Researcher: The target is phosphoribosyl-AMP cyclohydrolase from the Bacteroidota/Chlorobiota group: MKKLILEYQNKWASGIVEIGKTKNNFKESVSVTTKFINELYDFENGNVQFKPTKASEKQFRNDFESALSYFIGNNTDFSEDSGFALNPWVSVEFENDSINVVGDVGIAMGNYFFTDLKGEKTKVEYSFVYKREGESLRIILHHSSLPYALV

The starting minibinder is: MSRRSRRRRRRLMQLQFALFEAFFAALDDDDDDDDDDDDENERRTNEKIWAFVRLLLKILKALEQ

Predicted starting complex, target first:
Amino acid sequence: MKKLILEYQNKWASGIVEIGKTKNNFKESVSVTTKFINELYDFENGNVQFKPTKASEKQFRNDFESALSYFIGNNTDFSEDSGFALNPWVSVEFENDSINVVGDVGIAMGNYFFTDLKGEKTKVEYSFVYKREGESLRIILHHSSLPYALV
Amino acid sequence: MSRRSRRRRRRLMQLQFALFEAFFAALDDDDDDDDDDDDENERRTNEKIWAFVRLLLKILKALEQ
Repeated sequence: MKKLILEYQNKWASGIVEIGKTKNNFKESVSVTTKFINELYDFENGNVQFKPTKASEKQFRNDFESALSYFIGNNTDFSEDSGFALNPWVSVEFENDSINVVGDVGIAMGNYFFTDLKGEKTKVEYSFVYKREGESLRIILHHSSLPYALV
Repeated sequence: MSRRSRRRRRRLMQLQFALFEAFFAALDDDDDDDDDDDDENERRTNEKIWAFVRLLLKILKALEQ
């Protein structure tokens, strides 16, 4: 279970980077991101709770369209979305604090670091809950936030 | 989840991808002589893409019945 979680974290990290490479071709962004979501998230069973960091108005993205919109933006129904994955990012690096396994459910929490084209890293806190489906994992909860900071 | 439900779900995901590719090919055929050279044309194209995505999701949801 824990090794499979590490593998799926790498799939997620690589997927974000690959979406970023489509920045100048929005049709490709839709296609690549659709595959990314379908492979890694369990939206088809309606089992996803998603609160991404940069969603402030429509905070919870618990269906396929609202999650897709967060990653690639350009959607007038979600005007706040700038397209998180189209920043783009050149790498995503996980720094796990803890991984707990309860039956066929895996829970991971820690940081991930997003490196932009200038080489600048952004530290973000993540929580992923994974459901095992045979030899694969699907995300059923994703919460992402910036570390606490005084404004 | 049963083996039959997993196969049906996989077929629906394959259909979703095929429909996206078919629509994007059709959208290219409808281009005017003006490419995506300005921000307004790009916005209109992106809105057409999102309109199709929403339509496709409705169709896929209906096929789950």

Modeller: All structures and outcomes here are computed predictions about the binding interface, not measurements.

Researcher: What does Arg9Met + Phe17Ile do in the binder's first helix?

Modeller: It ranks about the same, so the starting design remains the parent, the best so far. Met9 keeps arginine's contact with target Glu44 but not Asn45, while Ile17 rests against target Lys35 as phenylalanine does.

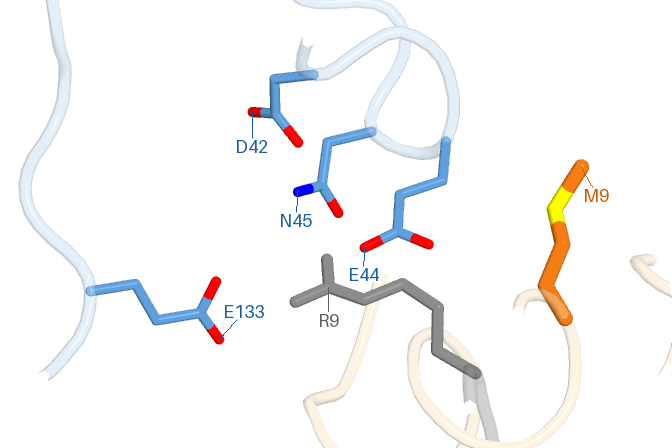
Arg9Met near target Glu44 and Asn45, with the old side chain gray, the new one orange and target residues blue. Dashes in these pictures mark polar contacts in a single prediction; the text counts only contacts that most of the models share.

Researcher: And Phe17Glu + Phe20Ile + Asn41Arg?

Modeller: This candidate ranks higher and becomes the parent. Glu17 still meets target Lys35 and adds a hydrogen bond to Asn38. Nearby, Ile20 keeps target Thr34 but loses Val30, and binder Gln16 gains contact with Thr34. Position 41, in the second helix, makes no steady contact either way. Glutamate plausibly suits this polar patch, though no substitution is isolated.

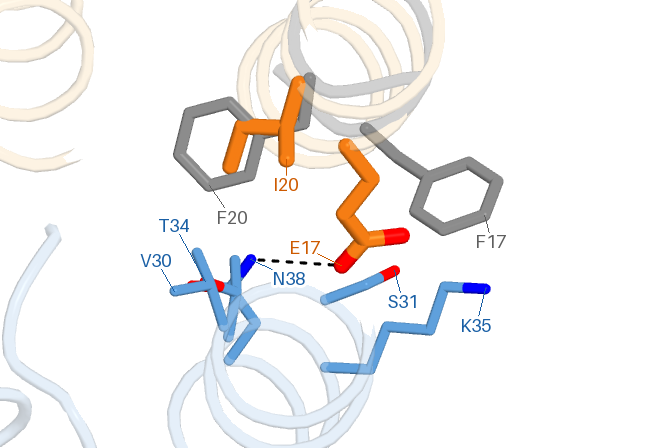
Phe17Glu + Phe20Ile beside target Val30, Thr34, Lys35 and Asn38.

Researcher: What about Met1Leu + Gln16His?

Modeller: It is predicted to impair binding. His16 keeps target Thr34 and reaches Phe64, but loses glutamine's hydrogen bond to Asn38. That loss may matter more than the change at the binder's N-terminus, which only grazes the target.

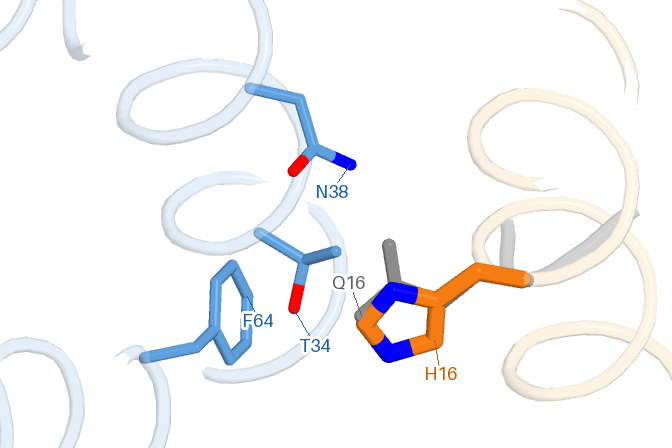
Gln16His with target Thr34, Asn38 and Phe64.

Researcher: How does Arg9Lys fare?

Modeller: The ranking hardly moves, and the parent stays. Lysine, also long and positive, preserves the contact with target Glu44 and the hydrogen bond to Asn45. An added bond to the Glu44 backbone brings no evident benefit.

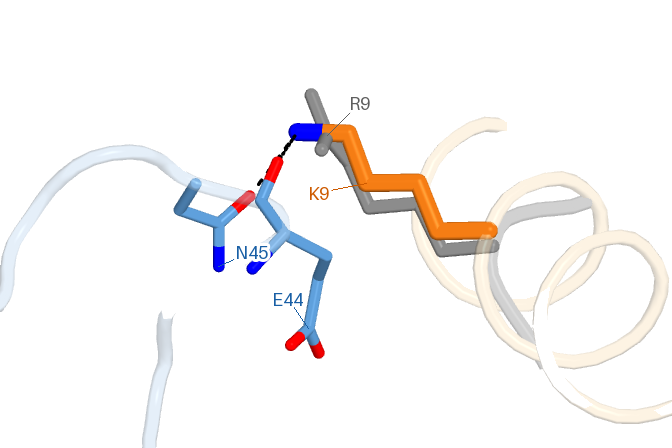
Arg9Lys beside target Glu44 and Asn45.

Researcher: And Glu17Pro + Leu27Val + Leu57Ile?

Modeller: It ranks lower. Pro17 loses the hydrogen bond to target Asn38, Val27 in the binder's loop lets go of target Lys27, and Ile57 in the second helix retains target Phe64 and Glu65. Contacts shift along the first helix, suggesting that proline, which lacks a backbone amide hydrogen, distorts it.

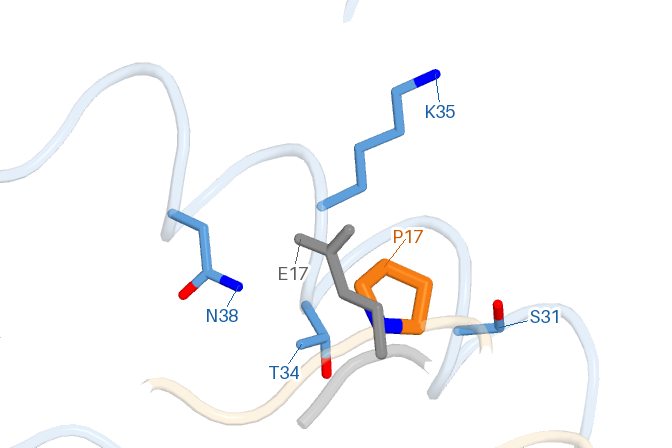
Glu17Pro near target Ser31, Thr34, Lys35 and Asn38.

Researcher: What happens with Met1Leu + Trp50Thr + Arg54Tyr?

Modeller: It ranks far lower, and the binder cannot be placed reliably. In the parent's second helix, Trp50 nestles among target Phe26, Glu65, Leu68, Ser69, Ile72 and Asn75 and hydrogen-bonds to the backbone of Gly73 and Asn74. Binder Arg54 forms salt bridges with target Glu65 and Asp77. Removing both the ring and the charge probably dismantles an anchor.

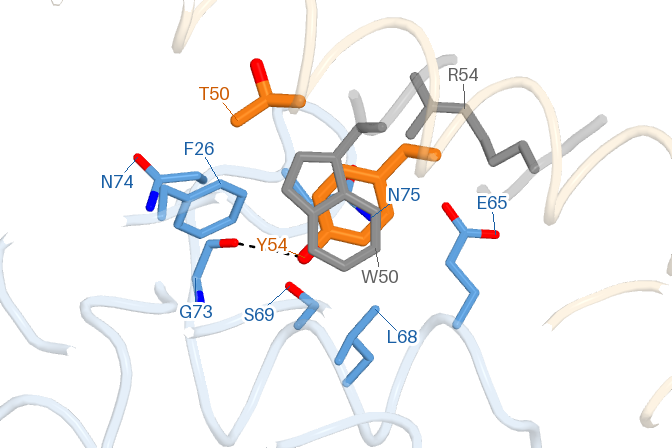
Trp50Thr + Arg54Tyr with target Phe26, Glu65, Leu68 and Asn75.

Researcher: What about Phe24Tyr, in the first helix?

Modeller: That is predicted to impair binding. Both rings lie against target Lys27 and Val30, so the contacts don't explain the drop.

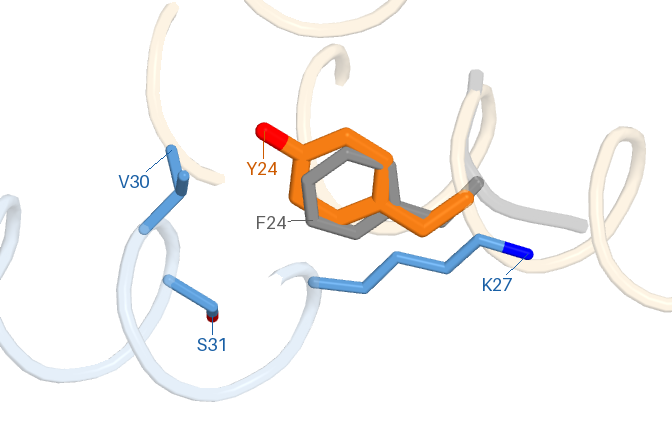
Phe24Tyr beside target Lys27, Val30 and Ser31.

Researcher: And Leu27Phe?

Modeller: It ranks level with the parent and is not kept. Phe27 still touches target Lys27 and adds a hydrogen bond through its own backbone. Binder Asp28 loses its salt bridge to that lysine while others form elsewhere, so the changes may cancel.

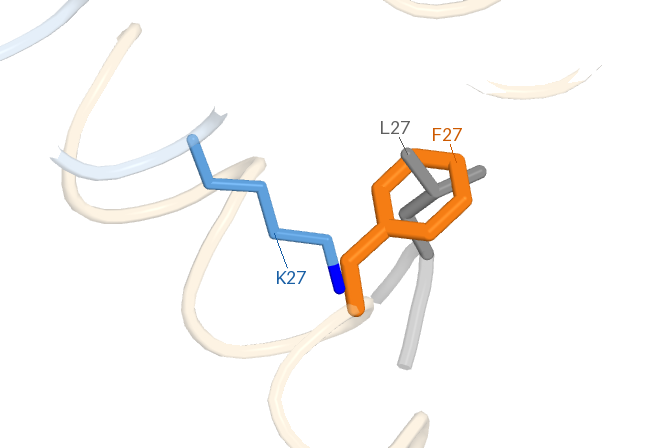
Leu27Phe next to target Lys27.

Researcher: What does Val53Ile do in the second helix?

Modeller: It is predicted to improve binding and is carried forward. Valine only brushes target Val30 and Leu68, whereas isoleucine settles against Leu68. Its extra carbon probably fills a small hydrophobic gap.

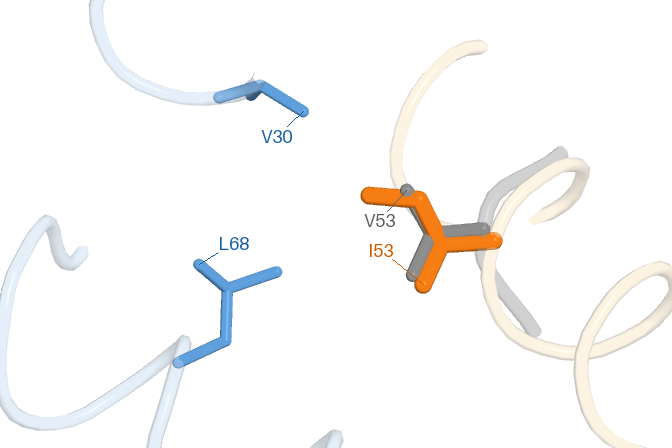
Val53Ile with target Val30 and Leu68.

Researcher: How does Phe24Tyr fare on this parent?

Modeller: It ranks far lower. Tyrosine keeps the contacts with target Lys27 and Val30 and even hydrogen-bonds to the Lys27 backbone. Perhaps that bond fails to repay the cost of taking the hydroxyl out of water.

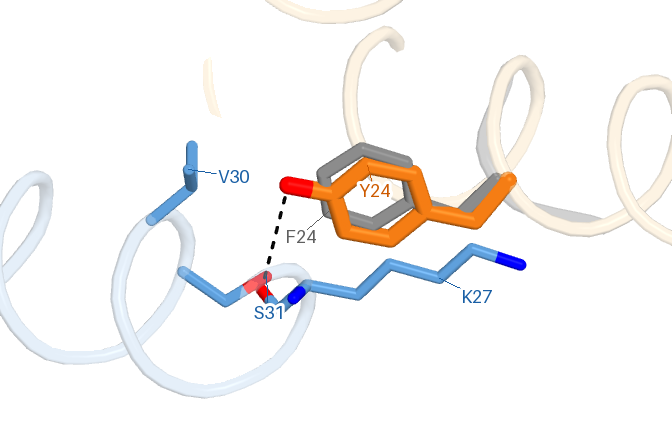
Phe24Tyr near target Lys27, Val30 and Ser31.

Researcher: And Arg9Met + Leu27Met + Glu64Asp?

Modeller: Predicted binding is essentially unchanged, so the parent stands. Met9 still touches target Glu44, giving up salt bridges to Asp42, Glu44 and Glu133 but escaping the like charge of Arg138, possibly an even trade. Met27 makes fuller contact with target Lys27, and Asp64, near the binder's end, loses only a glancing touch.

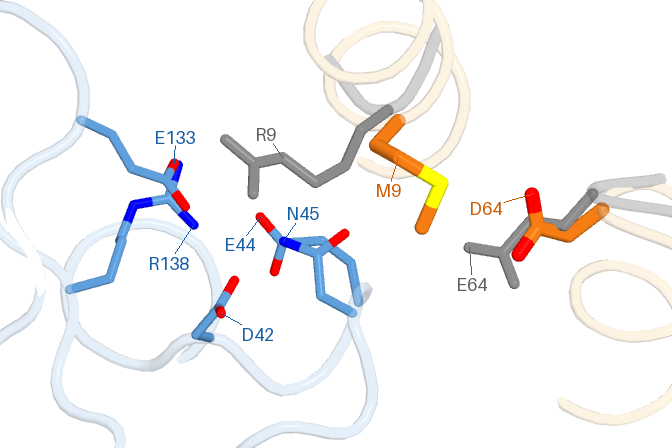
Arg9Met + Glu64Asp around target Asp42, Glu44, Glu133 and Arg138.

Researcher: What about Met1Asn + Trp50His?

Modeller: This candidate ranks far lower. His50 keeps target Phe26, Asn74 and Asn75 but loses Glu65, Leu68, Ser69, Ile72 and the bond to Gly73. Binder Ile53 also parts from target Leu68. Position 1 has little contact to lose, so the smaller, more polar ring is the likelier cause.

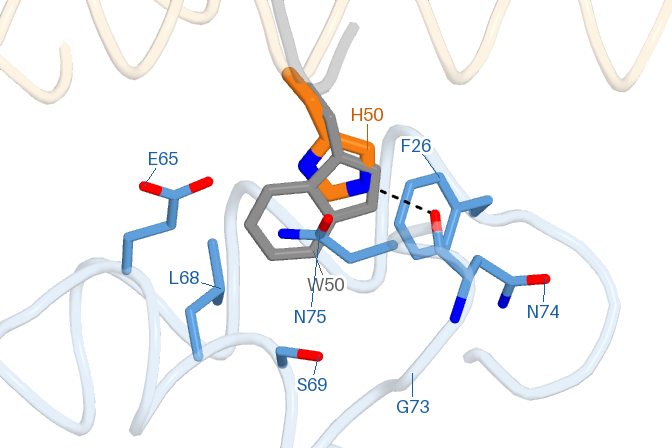
Trp50His among target Phe26, Leu68, Gly73 and Asn74.

Researcher: And Arg9Asn + Phe24Leu?

Modeller: It ranks higher, giving a new parent. Asn9 touches target Glu44 and hydrogen-bonds to Asn45, while binder Arg10 takes over the salt bridges to Glu44 and Glu133, along with the proximity to target Arg138. Leu24 keeps target Lys27 and Val30 and adds Ser31. Some contacts lapse, including binder Ile53 with target Leu68, and either substitution could account for the gain.

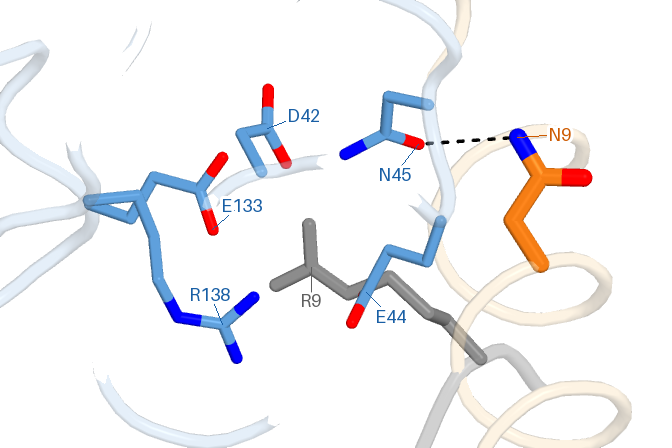
Arg9Asn near target Glu44, Asn45, Glu133 and Arg138.

Researcher: What comes of Met13Tyr + Glu17Ala + Ile53Leu?

Modeller: The combination is predicted to impair binding. In the first helix, Tyr13 trades target Asn38 for Phe43 and Phe64. Ala17 loses contact with target Lys35 and the hydrogen bond to Asn38, while Leu53, like isoleucine here, only skims the surface. Binder Gln16 also loses its bond to Asn38, and binder Glu21 its salt bridge to Lys35, so a disrupted polar network is a plausible cause.

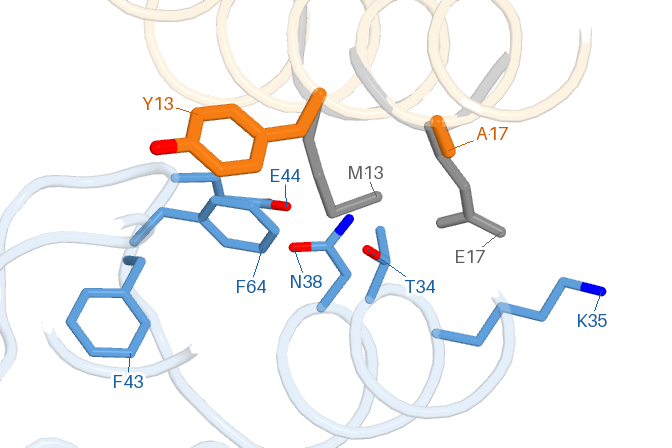
Met13Tyr + Glu17Ala with target Lys35, Asn38, Phe43 and Phe64.

Researcher: And Thr45Glu + Trp50Tyr + Glu64Ala?

Modeller: It ranks about the same and is set aside. In the second helix, Glu45 forms a salt bridge with target Lys27, where threonine has no steady contact, and Ala64 stays clear of the target. Tyr50 loses target Ser69 and Ile72 but retains most of tryptophan's partners, including Phe26, Leu68 and the Gly73 backbone. Tyrosine seems tolerable, though the new salt bridge may mask a cost.

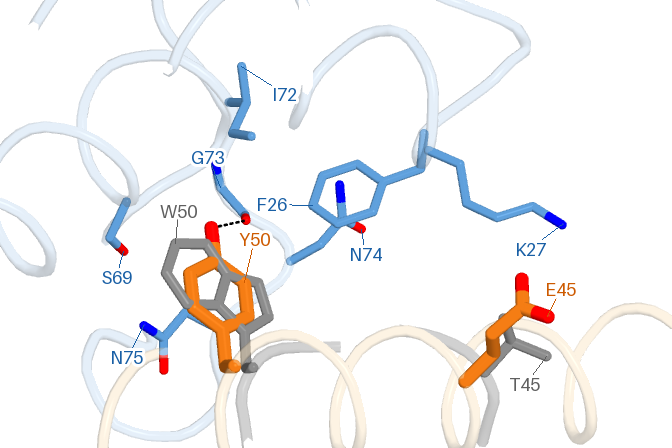
Thr45Glu + Trp50Tyr beside target Phe26, Lys27, Gly73 and Asn74.

Researcher: What does Leu24Arg do?

Modeller: It ranks lower. Arginine keeps target Lys27 and gains a salt bridge with Glu28, but leaves Val30 and Ser31, and binder Glu21 loses its bridge to target Lys35. Together with the tyrosine results, this suggests that the position prefers a nonpolar side chain.

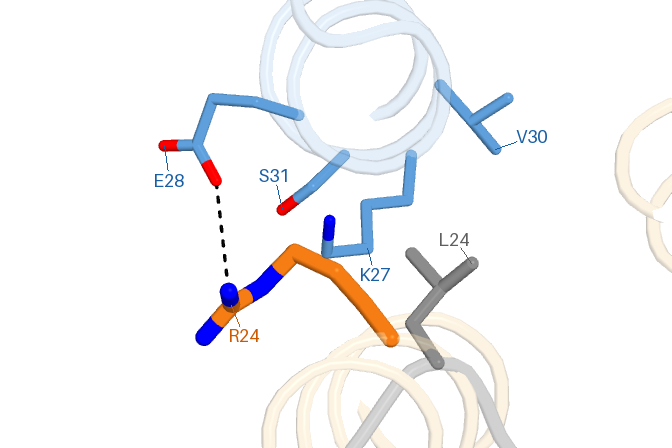
Leu24Arg with target Lys27, Glu28, Val30 and Ser31.

Researcher: Which design is best overall?

Modeller: The one carrying Arg9Asn + Phe17Glu + Phe20Ile + Phe24Leu + Asn41Arg + Val53Ile, which ranks far higher than the start and has a confidently predicted interface: MSRRSRRRNRRLMQLQEALIEAFLAALDDDDDDDDDDDDERERRTNEKIWAFIRLLLKILKALEQ

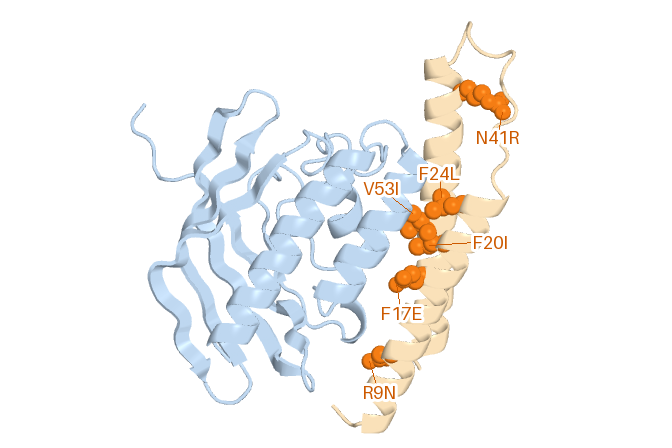
The final complex, with the target pale blue, the binder pale orange and side chains that differ from the start as orange spheres.

Researcher: So what does this target want from a binder?

Modeller: On the binder's second helix, the predictions favor a large aromatic at 50, with tryptophan best supported, to cover target Phe26 and Leu68 and hydrogen-bond to the backbone around Gly73. Beside it, Arg54 pairs with target Glu65 and Asp77, Leu57 rests on target Phe64, and isoleucine is preferred to valine at 53.

On the first helix, they favor a nonpolar residue such as leucine at 24, against target Val30, and polar side chains like Gln16, Glu17 and Glu21 to engage target Ser31, Lys35 and Asn38. Binder positions 9, 27 and 64 appear more forgiving.

They argue against tyrosine or arginine at 24 and, from combined substitutions only, against threonine or histidine at 50, losing Arg54, proline within the first helix, and giving up the side-chain hydrogen bonds to target Asn38.